Fitting an antibody to the helices and loops of a pentatricopeptide repeat protein

How do we cover a surface where greasy side chains lie between charges of both signs? A binder must bury the hydrocarbon while giving each polar group it covers a fair replacement for water. That is the problem posed by our target, a sequence from a pentatricopeptide repeat-containing protein of Dipteronia. Every structure here is a prediction, and every effect on binding is computed from those models rather than measured.

Here is the target: MGHMGIEEGKDVLLSVLRVHSKDGDVEEAERICRKMLESDDGIPIQAFVYKMVAYAKIGEFTKSLDTFREMRKLMGSATVPEYRELIKVLCKAENTKLAESVMEAA

And here is the starting antibody Fv: VH: QVQLQESGPGLVKPSETLSLTCTVSGFSIEDYDLSWIRQPPGKGLEWIGYINPLGYQAFHSPLKSRVTISVDTSKNQFSLKLSSVTAADTAVYYCAKYDIIIIVKRKKYKLSIYWGQGTLVTVSS VL: DIQMTQSPSSLSASVGDRVTITCRASENIKKDLAWYQQKQGKAPKLLLYAAKSLSDGVPSRFSGSGSGTDYTLTISSLQPEDFATYFCQHRKSASKTFGQGTKLEIK

A model of the two together, with the target as the first chain:
């Protein structure tokens, strides 16, 4: 079967993930993220952001927050710009309790 | 291959709007954080602002009321408008792409930054 | 915006010298700090991020340290290609401000 490490497919996979994220297709979002995680090249931070958005779109706010927590653990304590995006998504979905939890977890 | 290139008028009259375009290739513009940075001749770097994949923007506070950033995904272009310019806005303007890759096995991340070549904009009568 | 103050503004040094440049933030930036090198007429180049992580291709003579509000870039043995201007930048908040720069000149 094809080997993603040989072909530059990271940006293609990210663009496909964006489409599924907008549609709330969490099954495909998880599959694409898993495919990226199997790569030795690493996973773009935007992939985690798109998965968080996919879960929020279908009202799975706990899973969206769990995805954020996983991302933060992998990045350590250094950067927080993606939690601000998650907070805005959660506020747009009118779930302020989860938005406050994301701010504290950062 | 990732490339960014700034374009626009090299000369702008005071009180008018400075308008720049960054044309990119090698990536989908809507998937990454994109920034404008400027540098007055002989001086330091000044961050202007950014837009991210969710459409959220932030700006350097002193410039915020004069700055507009926009994206045209069909042209793979990202733009800056700076209104009511003065001589203080004379600078080399850079666009930049930030790429953060999470290396899960090592529980670390890597930051990569791709810059355009820069374009000088002079504000003069 | 978080303000970043570098010192010194300029520095003269000789090849082989150990050089340190400091950057102070107006509030705790939790080590979310980058260092850039800029040679005259060129776009800046990332040296370090997350206070101490070397960007790909950066020589090991460059190192970073610090926490909270105070950060340091060190060049352990200065080489001729290291004469440049150096900038710090915080990345802790949405606003990504730079320090004013430190010009490193040959003595």
């Amino acid at each position: 079967m094809g080997h993603m490490g040989i072909e530059e497919g990271k940006d293609v996979l990210l663009s496909v993930l964006r489409v599924h994220s907008k549609d709330g297709d969490v099954e495909e979002a998880e599959r694409i993220c898993r495919k990226m995680l199997e790569s030795d090249d690493g996973i773009p931070i935007q992939a985690f952001v798109y998965k968080m958005v996919a879960y929020a779109k279908i009202g799975e706010f706990t899973k969206s927050l769990d995805t954020f927590r996983e991302m933060r653990k992998l990045m350590g304590s250094a950067t927080v710009p993606e939690y601000r995006e998650l907070i805005k998504v959660l506020c747009k979905a009118e779930n302020t309790k989860l938005a406050e939890s994301v701010m504290e977890a950062a | 291959q990732v490339q960014l290139q700034e374009s626009g008028p090299g000369l702008v009259k005071p009180s008018e709007t400075l308008s720049l375009t960054c044309t990119v290739s090698g990536f989908s513009i809507e998937d990454y954080d994109l920034s404008w940075i400027r540098q007055p001749p002989g001086k330091g770097l000044e961050w202007i602002g950014y837009i991210n994949p969710l459409g959220y923007q932030a700006f350097h506070s002193p410039l915020k009321s004069r700055v507009t950033i926009s994206v045209d995904t069909s042209k793979n272009q990202f733009s800056l408008k700076l209104s009511s310019v003065t001589a203080a806005d004379t600078a080399v303007y850079y666009c930049a792409k930030y790429d953060i890759i999470i290396i899960v096995k090592r529980k670390k991340y890597k930051l990569s930054i791709y810059w355009g070549q820069g374009t000088l904009v002079t504000v003069s009568s | 915006d978080i303000q970043m103050t570098q010192s010194p503004s300029s520095l003269s040094a000789s090849v082989g010298d150990r050089v340190t440049i400091t950057c102070r933030a107006s509030e705790n930036i939790k080590k979310d700090l980058a260092w850039y090198q800029q040679k005259q007429g060129k776009a800046p180049k990332l040296l370090l991020y997350a206070a101490k992580s070397l960007s790909d291709g950066v020589p090991s003579r460059f190192s970073g340290s610090g926490s909270g509000t105070d950060y340091t870039l060190t060049i352990s043995s200065l080489q001729p290609e290291d004469f440049a201007t150096y900038f710090c930048q915080h990345r802790k908040s949405a606003s990504k401000t730079f320090g004013q720069g430190t010009k490193l000149e040959i003595k």

Numbering runs sequentially along each chain. H: and L: mark the antibody's heavy and light chains, and target residues have no prefix. Each candidate is built on the best design so far, which we call the template.

We begin with H:Asp31→Leu and H:Ile101→Tyr. The aspartate, in CDR-H1, touches Leu14, hydrogen-bonds to Ser15 and Tyr50, and pairs with Arg18. The isoleucine, in CDR-H3, rests on Lys10, Gly42, Ile43 and Pro44. The prediction places this candidate level with the template, which stays. Leucine trades the polar bonds for packing on Asp11, Leu14 and Ser15, while tyrosine keeps the old neighbours except Gly42. Extra burial may offset the lost bonds.

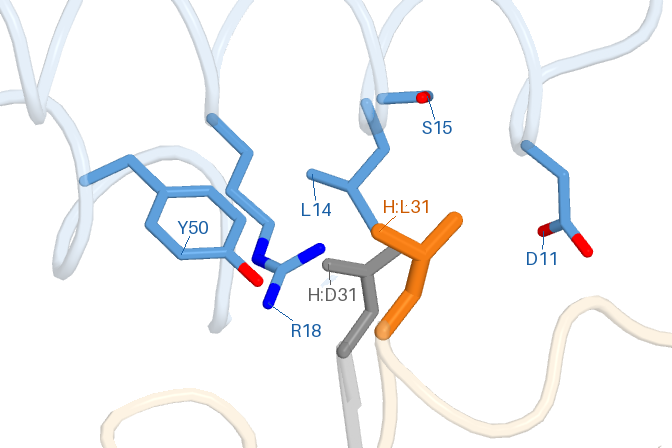
H:Asp31→Leu beside Asp11, Leu14, Ser15, Arg18 and Tyr50, with the old side chain gray, the new one orange and the target blue. The close-ups each come from a single predicted structure, whose polar contacts are dashed; the text goes by what most predictions agree on, which may be fewer bonds.

Next come H:Asp33→Gly and H:Ile102→Gln. The aspartate sits near the like charge of Glu82. The isoleucine bonds backbone to backbone with Ile43 and nestles against Ile45, Phe48, Leu74 and Met75. The expected effect on affinity is detrimental. Glycine makes no lasting contact, and glutamine keeps the backbone bond but loses Ile45 and Phe48. An amide probably suits this greasy patch poorly, though glycine may also loosen its own loop.

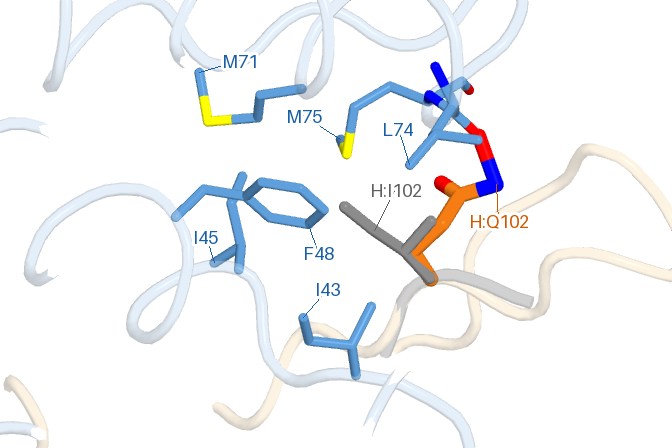
H:Ile102→Gln among Ile43, Ile45, Phe48, Leu74 and Met75.

Now take H:Asp33→Asn, again beside Glu82, with L:Arg91→Lys, where arginine grazes Thr79. This binder likely ranks alongside the template. Asparagine hydrogen-bonds to Glu82, and lysine brushes Pro81. Replacing repulsion with a bond looks attractive, so the contacts do not explain the tie, and neither substitution is kept.

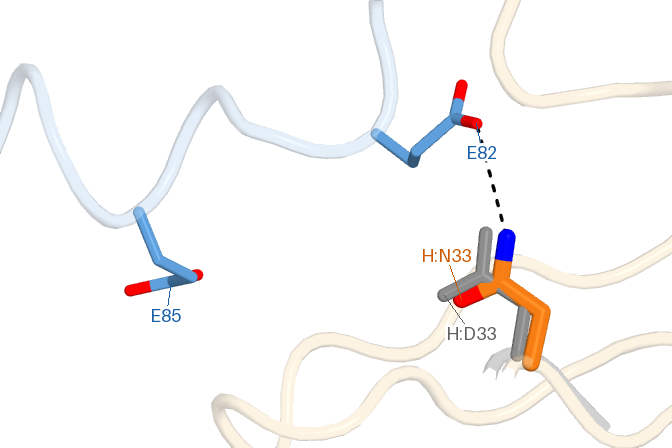
H:Asp33→Asn near Glu82 and Glu85.

H:Ile102→Ser revisits the hydrophobic patch, together with H:Lys107→Tyr, whose lysine lies against Leu74. Predicted affinity goes down. Serine retains the bond to Ile43 but packs only on Met75, and tyrosine finds no stable partner. Both positions let go of Leu74, so lost hydrophobic cover is a plausible cause.

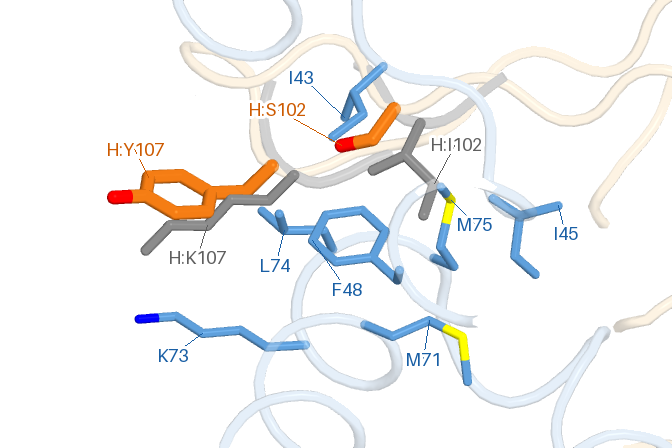
H:Ile102→Ser and H:Lys107→Tyr with Ile45, Phe48, Leu74 and Met75.

In H:Tyr109→Lys with L:Ala50→Gly, the tyrosine starts out covering Met75 and Ala78, while the alanine has no regular contact. This sequence is modelled to bind about as tightly as the template, which we retain. Lysine only skims Met75, and glycine stays clear. A new salt bridge from H:Glu30 to Lys22 may compensate for the lost packing.

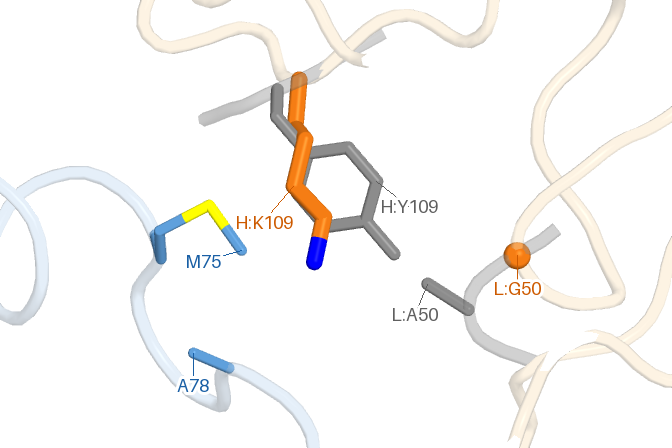
H:Tyr109→Lys and L:Ala50→Gly, shown with Met75 and Ala78.

Consider H:Asp31→Asn with L:Ser93→Thr. The aspartate bonds to Ser15, Tyr50 and Arg18, and the serine just reaches Arg84. The computed verdict is an improvement, and this candidate becomes the template. Asparagine keeps Leu14 and the hydrogen bonds to Ser15 and Tyr50, while threonine makes no settled contact. Both H:31 and H:Glu30 lose their salt bridges to Arg18, but H:Ser28 gains hydrogen bonds to Asp11. A neutral amide may let the loop settle closer to that acid, although we cannot separate the two substitutions.

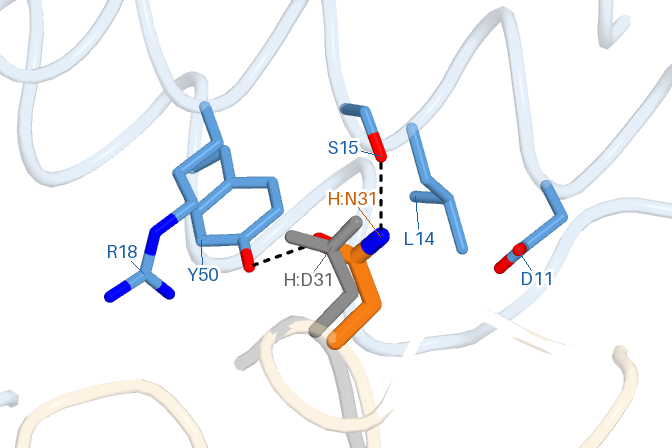
H:Asp31→Asn beside Asp11, Leu14, Ser15, Arg18 and Tyr50.

We then try H:Tyr56→Arg and H:Ile102→Tyr. In this template H:Tyr56 has no persistent contact, and the isoleucine still occupies its patch. The model puts the pair level with the template, so we leave them behind. Arginine leans on Glu85. The new tyrosine holds Ile43, Leu74 and Met75 but not Ile45 or Phe48, while H:Val104 regains a contact with Leu37. Gains and losses may cancel.

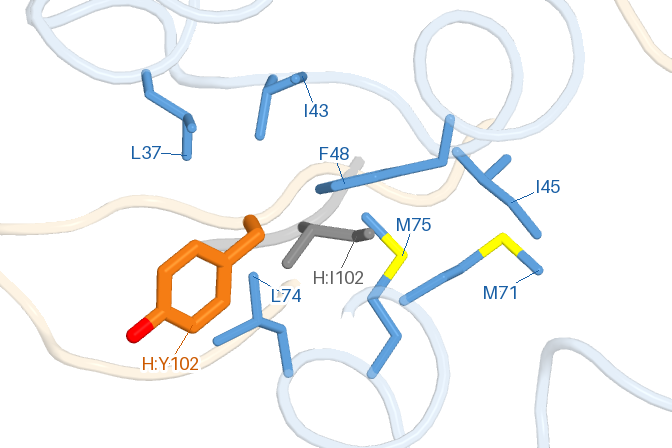
H:Ile102→Tyr among Leu37, Ile43, Ile45, Phe48, Leu74 and Met75.

The next pair is H:Tyr98→Asn and H:Ile100→Gly. The tyrosine is not engaged, whereas the isoleucine packs on Ile45 and bonds to its backbone. No effect on affinity is expected, and the template stands. Neither new residue holds the target, but the binder shifts and H:Ile101 takes over both interactions with Ile45, while H:Ile102 loses its bond to Ile43. The loop seems to cope by sliding.

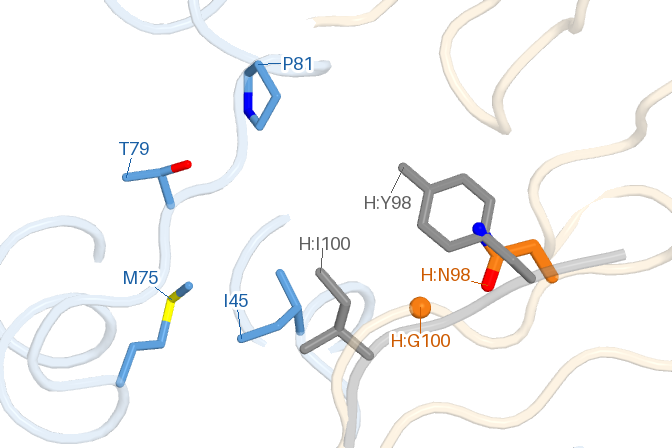
H:Ile100→Gly and H:Tyr98→Asn, shown with Ile45, Met75, Thr79 and Pro81.

H:Asp33→Asn returns, still addressing the acid beside Glu82, now with L:Thr93→Ser, which reverts a residue making no contact. The binder likely ranks above the template and replaces it. Asparagine lightly touches Glu82 and Tyr83, serine grazes Pro81, and H:Tyr98 now packs on Glu82 and hydrogen-bonds to it. Removing the negative charge plausibly lets that glutamate approach. Yet the same substitution was part of a tie earlier, so its partner or the background evidently matters.

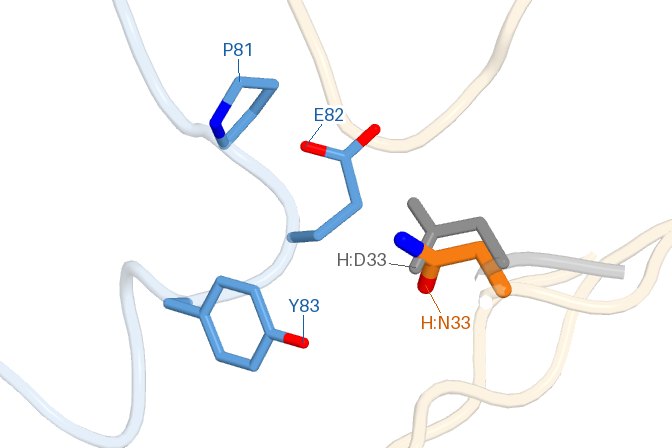
H:Asp33→Asn near Pro81, Glu82 and Tyr83.

On this template we make H:Ser28→Asp and H:Leu54→Lys. The serine hydrogen-bonds to Asp11 and Ser15, and the leucine, in CDR-H2, sits on Val49, Val53 and Tyr83. Predicted affinity falls steeply. The binder moves, aspartate hardly reaches the old partners, and lysine loses its footing. We have put an acid beside an acid and a charge against a hydrophobic surface, and either could be responsible.

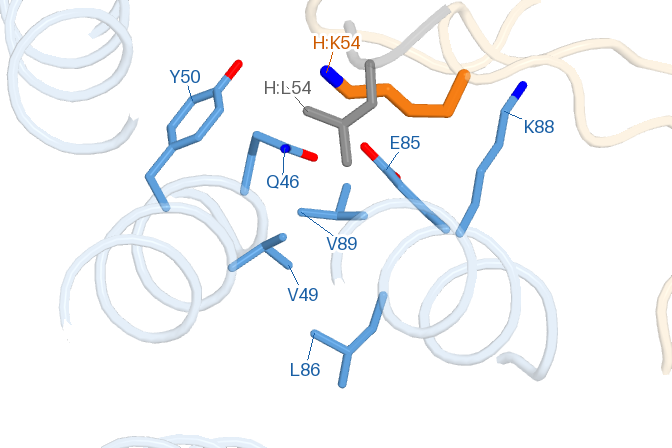
H:Leu54→Lys with Gln46, Val49, Tyr50, Glu85 and Leu86.

Turning to CDR-L3, L:Ser93→Ile and L:Ala94→Phe replace small residues that only brush Pro81. The sequence is predicted to bind more loosely. Both larger side chains press on Glu85, while H:Tyr50 and H:Asn52 lose Glu82, and the latter also loses Tyr83. Hydrocarbon offers a carboxylate little, and the bulk may displace the heavy chain.

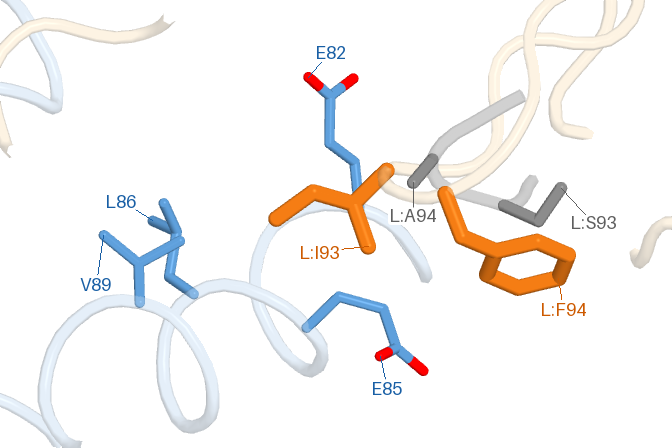
L:Ser93→Ile and L:Ala94→Phe near Glu82, Glu85, Leu86 and Val89, with the old binder laid onto the new pose.

H:Ile102→Phe changes the residue on Ile45, Phe48, Leu74 and Met75, and L:Lys92→His changes one that skims Thr79, Pro81 and Arg84. The computed result is a step back. Phenylalanine keeps the whole patch and adds Ile43 and Met71, and histidine packs on Thr79. However, H:Asn52 again releases Glu82 and Tyr83, so better local filling may come at the expense of fit elsewhere.

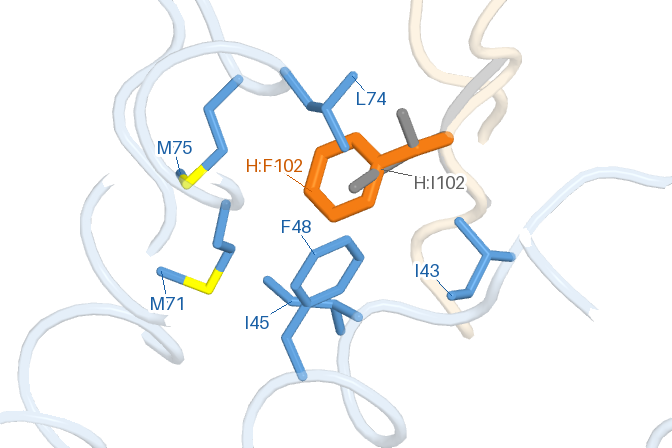
H:Ile102→Phe among Ile43, Ile45, Phe48, Met71, Leu74 and Met75.

With H:Asn31→Val and H:Ile100→Phe, we alter the amide bonded to Ser15 and Tyr50 and the isoleucine holding Ile45. Modelling places this candidate far below the template. Valine packs on Leu14, Arg18 and Tyr50 and bonds to Gln46 through its backbone, but the amide's bonds vanish, as does one from H:Ser28 to Asp11. Phenylalanine keeps Ile45 and spreads onto Val80, Glu82 and Tyr83. Leucine was tolerated at H:31 in the starting design, so lost polarity may be only part of the story, and the ring may crowd Glu82.

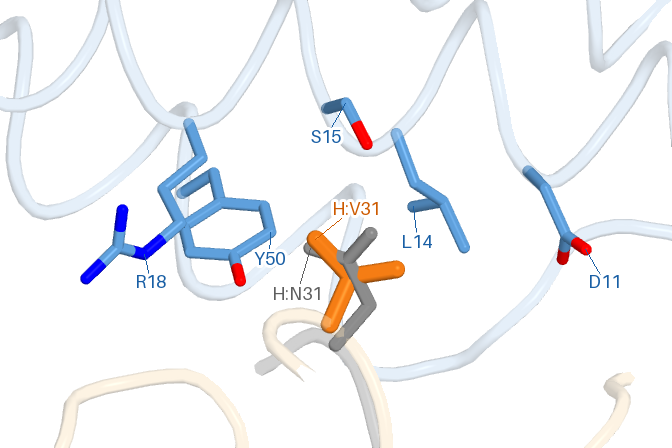
H:Asn31→Val beside Asp11, Leu14, Ser15, Arg18 and Tyr50.

H:Ile113→Val and L:Asp32→Glu are both conservative. The isoleucine is away from the target, and the aspartate hydrogen-bonds to Thr79. The expected effect on affinity is unfavourable. Valine stays out of contact, glutamate merely rests on Thr79, and CDR-H2 loses contacts with Glu82 and Tyr83. The extra methylene may spoil the bond's geometry, though an indirect effect of valine remains possible.

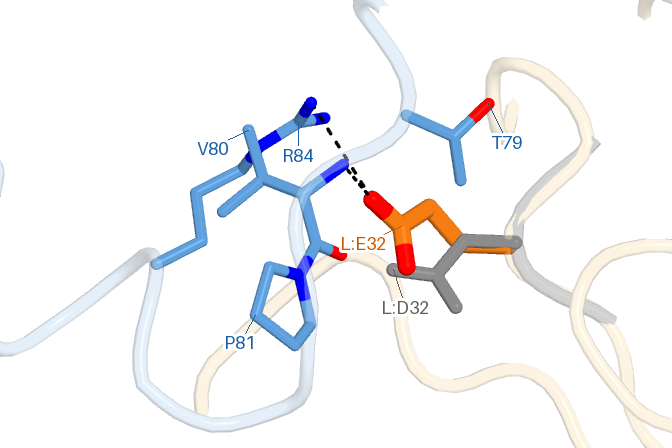
L:Asp32→Glu near Thr79, Val80, Pro81 and Arg84, with the old binder laid onto the new pose.

Now H:Asn31→Gln lengthens the amide serving Ser15 and Tyr50, while L:Lys92→Ser shortens the residue near Thr79, Pro81 and Arg84. This binder likely ranks below the template. Glutamine keeps Leu14 and Ser15 and adds a backbone bond to Gln46, but misses Tyr50. Serine no longer reaches Arg84, and H:Asn52 and H:Leu54 both leave Tyr83. The longer amide may simply overshoot.

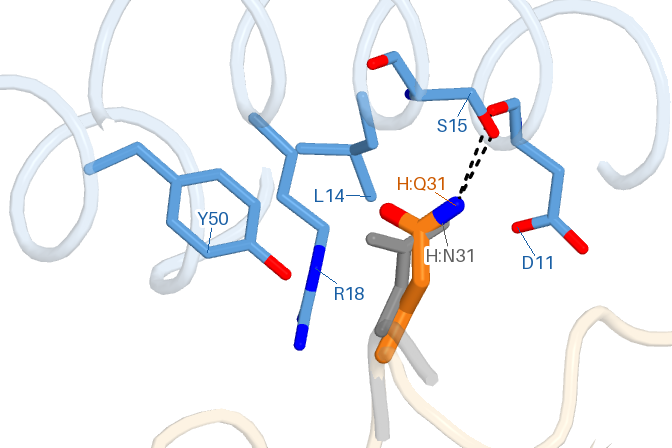
H:Asn31→Gln beside Asp11, Leu14, Ser15, Arg18 and Tyr50.

The best design overall differs from the start only by H:Asp31→Asn and H:Asp33→Asn. It is predicted to bind far better, with a confidently modelled interface.

Its sequence is: VH: QVQLQESGPGLVKPSETLSLTCTVSGFSIENYNLSWIRQPPGKGLEWIGYINPLGYQAFHSPLKSRVTISVDTSKNQFSLKLSSVTAADTAVYYCAKYDIIIIVKRKKYKLSIYWGQGTLVTVSS VL: DIQMTQSPSSLSASVGDRVTITCRASENIKKDLAWYQQKQGKAPKLLLYAAKSLSDGVPSRFSGSGSGTDYTLTISSLQPEDFATYFCQHRKSASKTFGQGTKLEIK

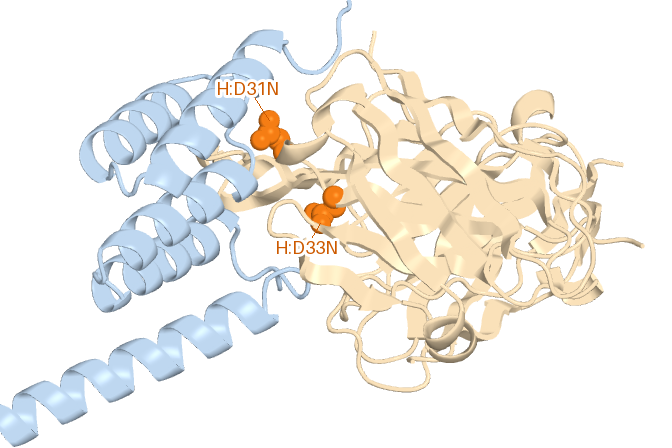
The final complex, with the target pale blue, the binder pale orange and the side chains that differ from the start as orange spheres.

So what does this target want? Remembering that substitutions came in pairs, the predictions favor small, neutral polar residues in CDR-H1: serine at H:28 for Asp11 and Ser15, asparagine at H:31 for Ser15 and Tyr50, and asparagine at H:33 beside Glu82. That glutamate is then held by H:Tyr50, H:Asn52, H:Tyr98 and L:Lys96.

They also favor aliphatic side chains on the greasy surfaces: leucine at H:54 on Val49, Val53 and Tyr83, and isoleucine at H:102 on Ile45, Phe48, Leu74 and Met75, where aromatic rings show no advantage. Backbone bonds from H:Ile100 and H:Ile102 to Ile45 and Ile43 secure CDR-H3, with H:Lys105 pairing with Asp40 and the short acid L:Asp32 bonding to Thr79.

The models argue against acids facing Asp11 or Glu82, small or flexible polar side chains on the hydrophobic patches, and bulk at L:93 and L:94. They also counsel against adding contacts that pull CDR-H2 away from Glu82 and Tyr83, a loss that recurs among the candidates predicted to bind more weakly.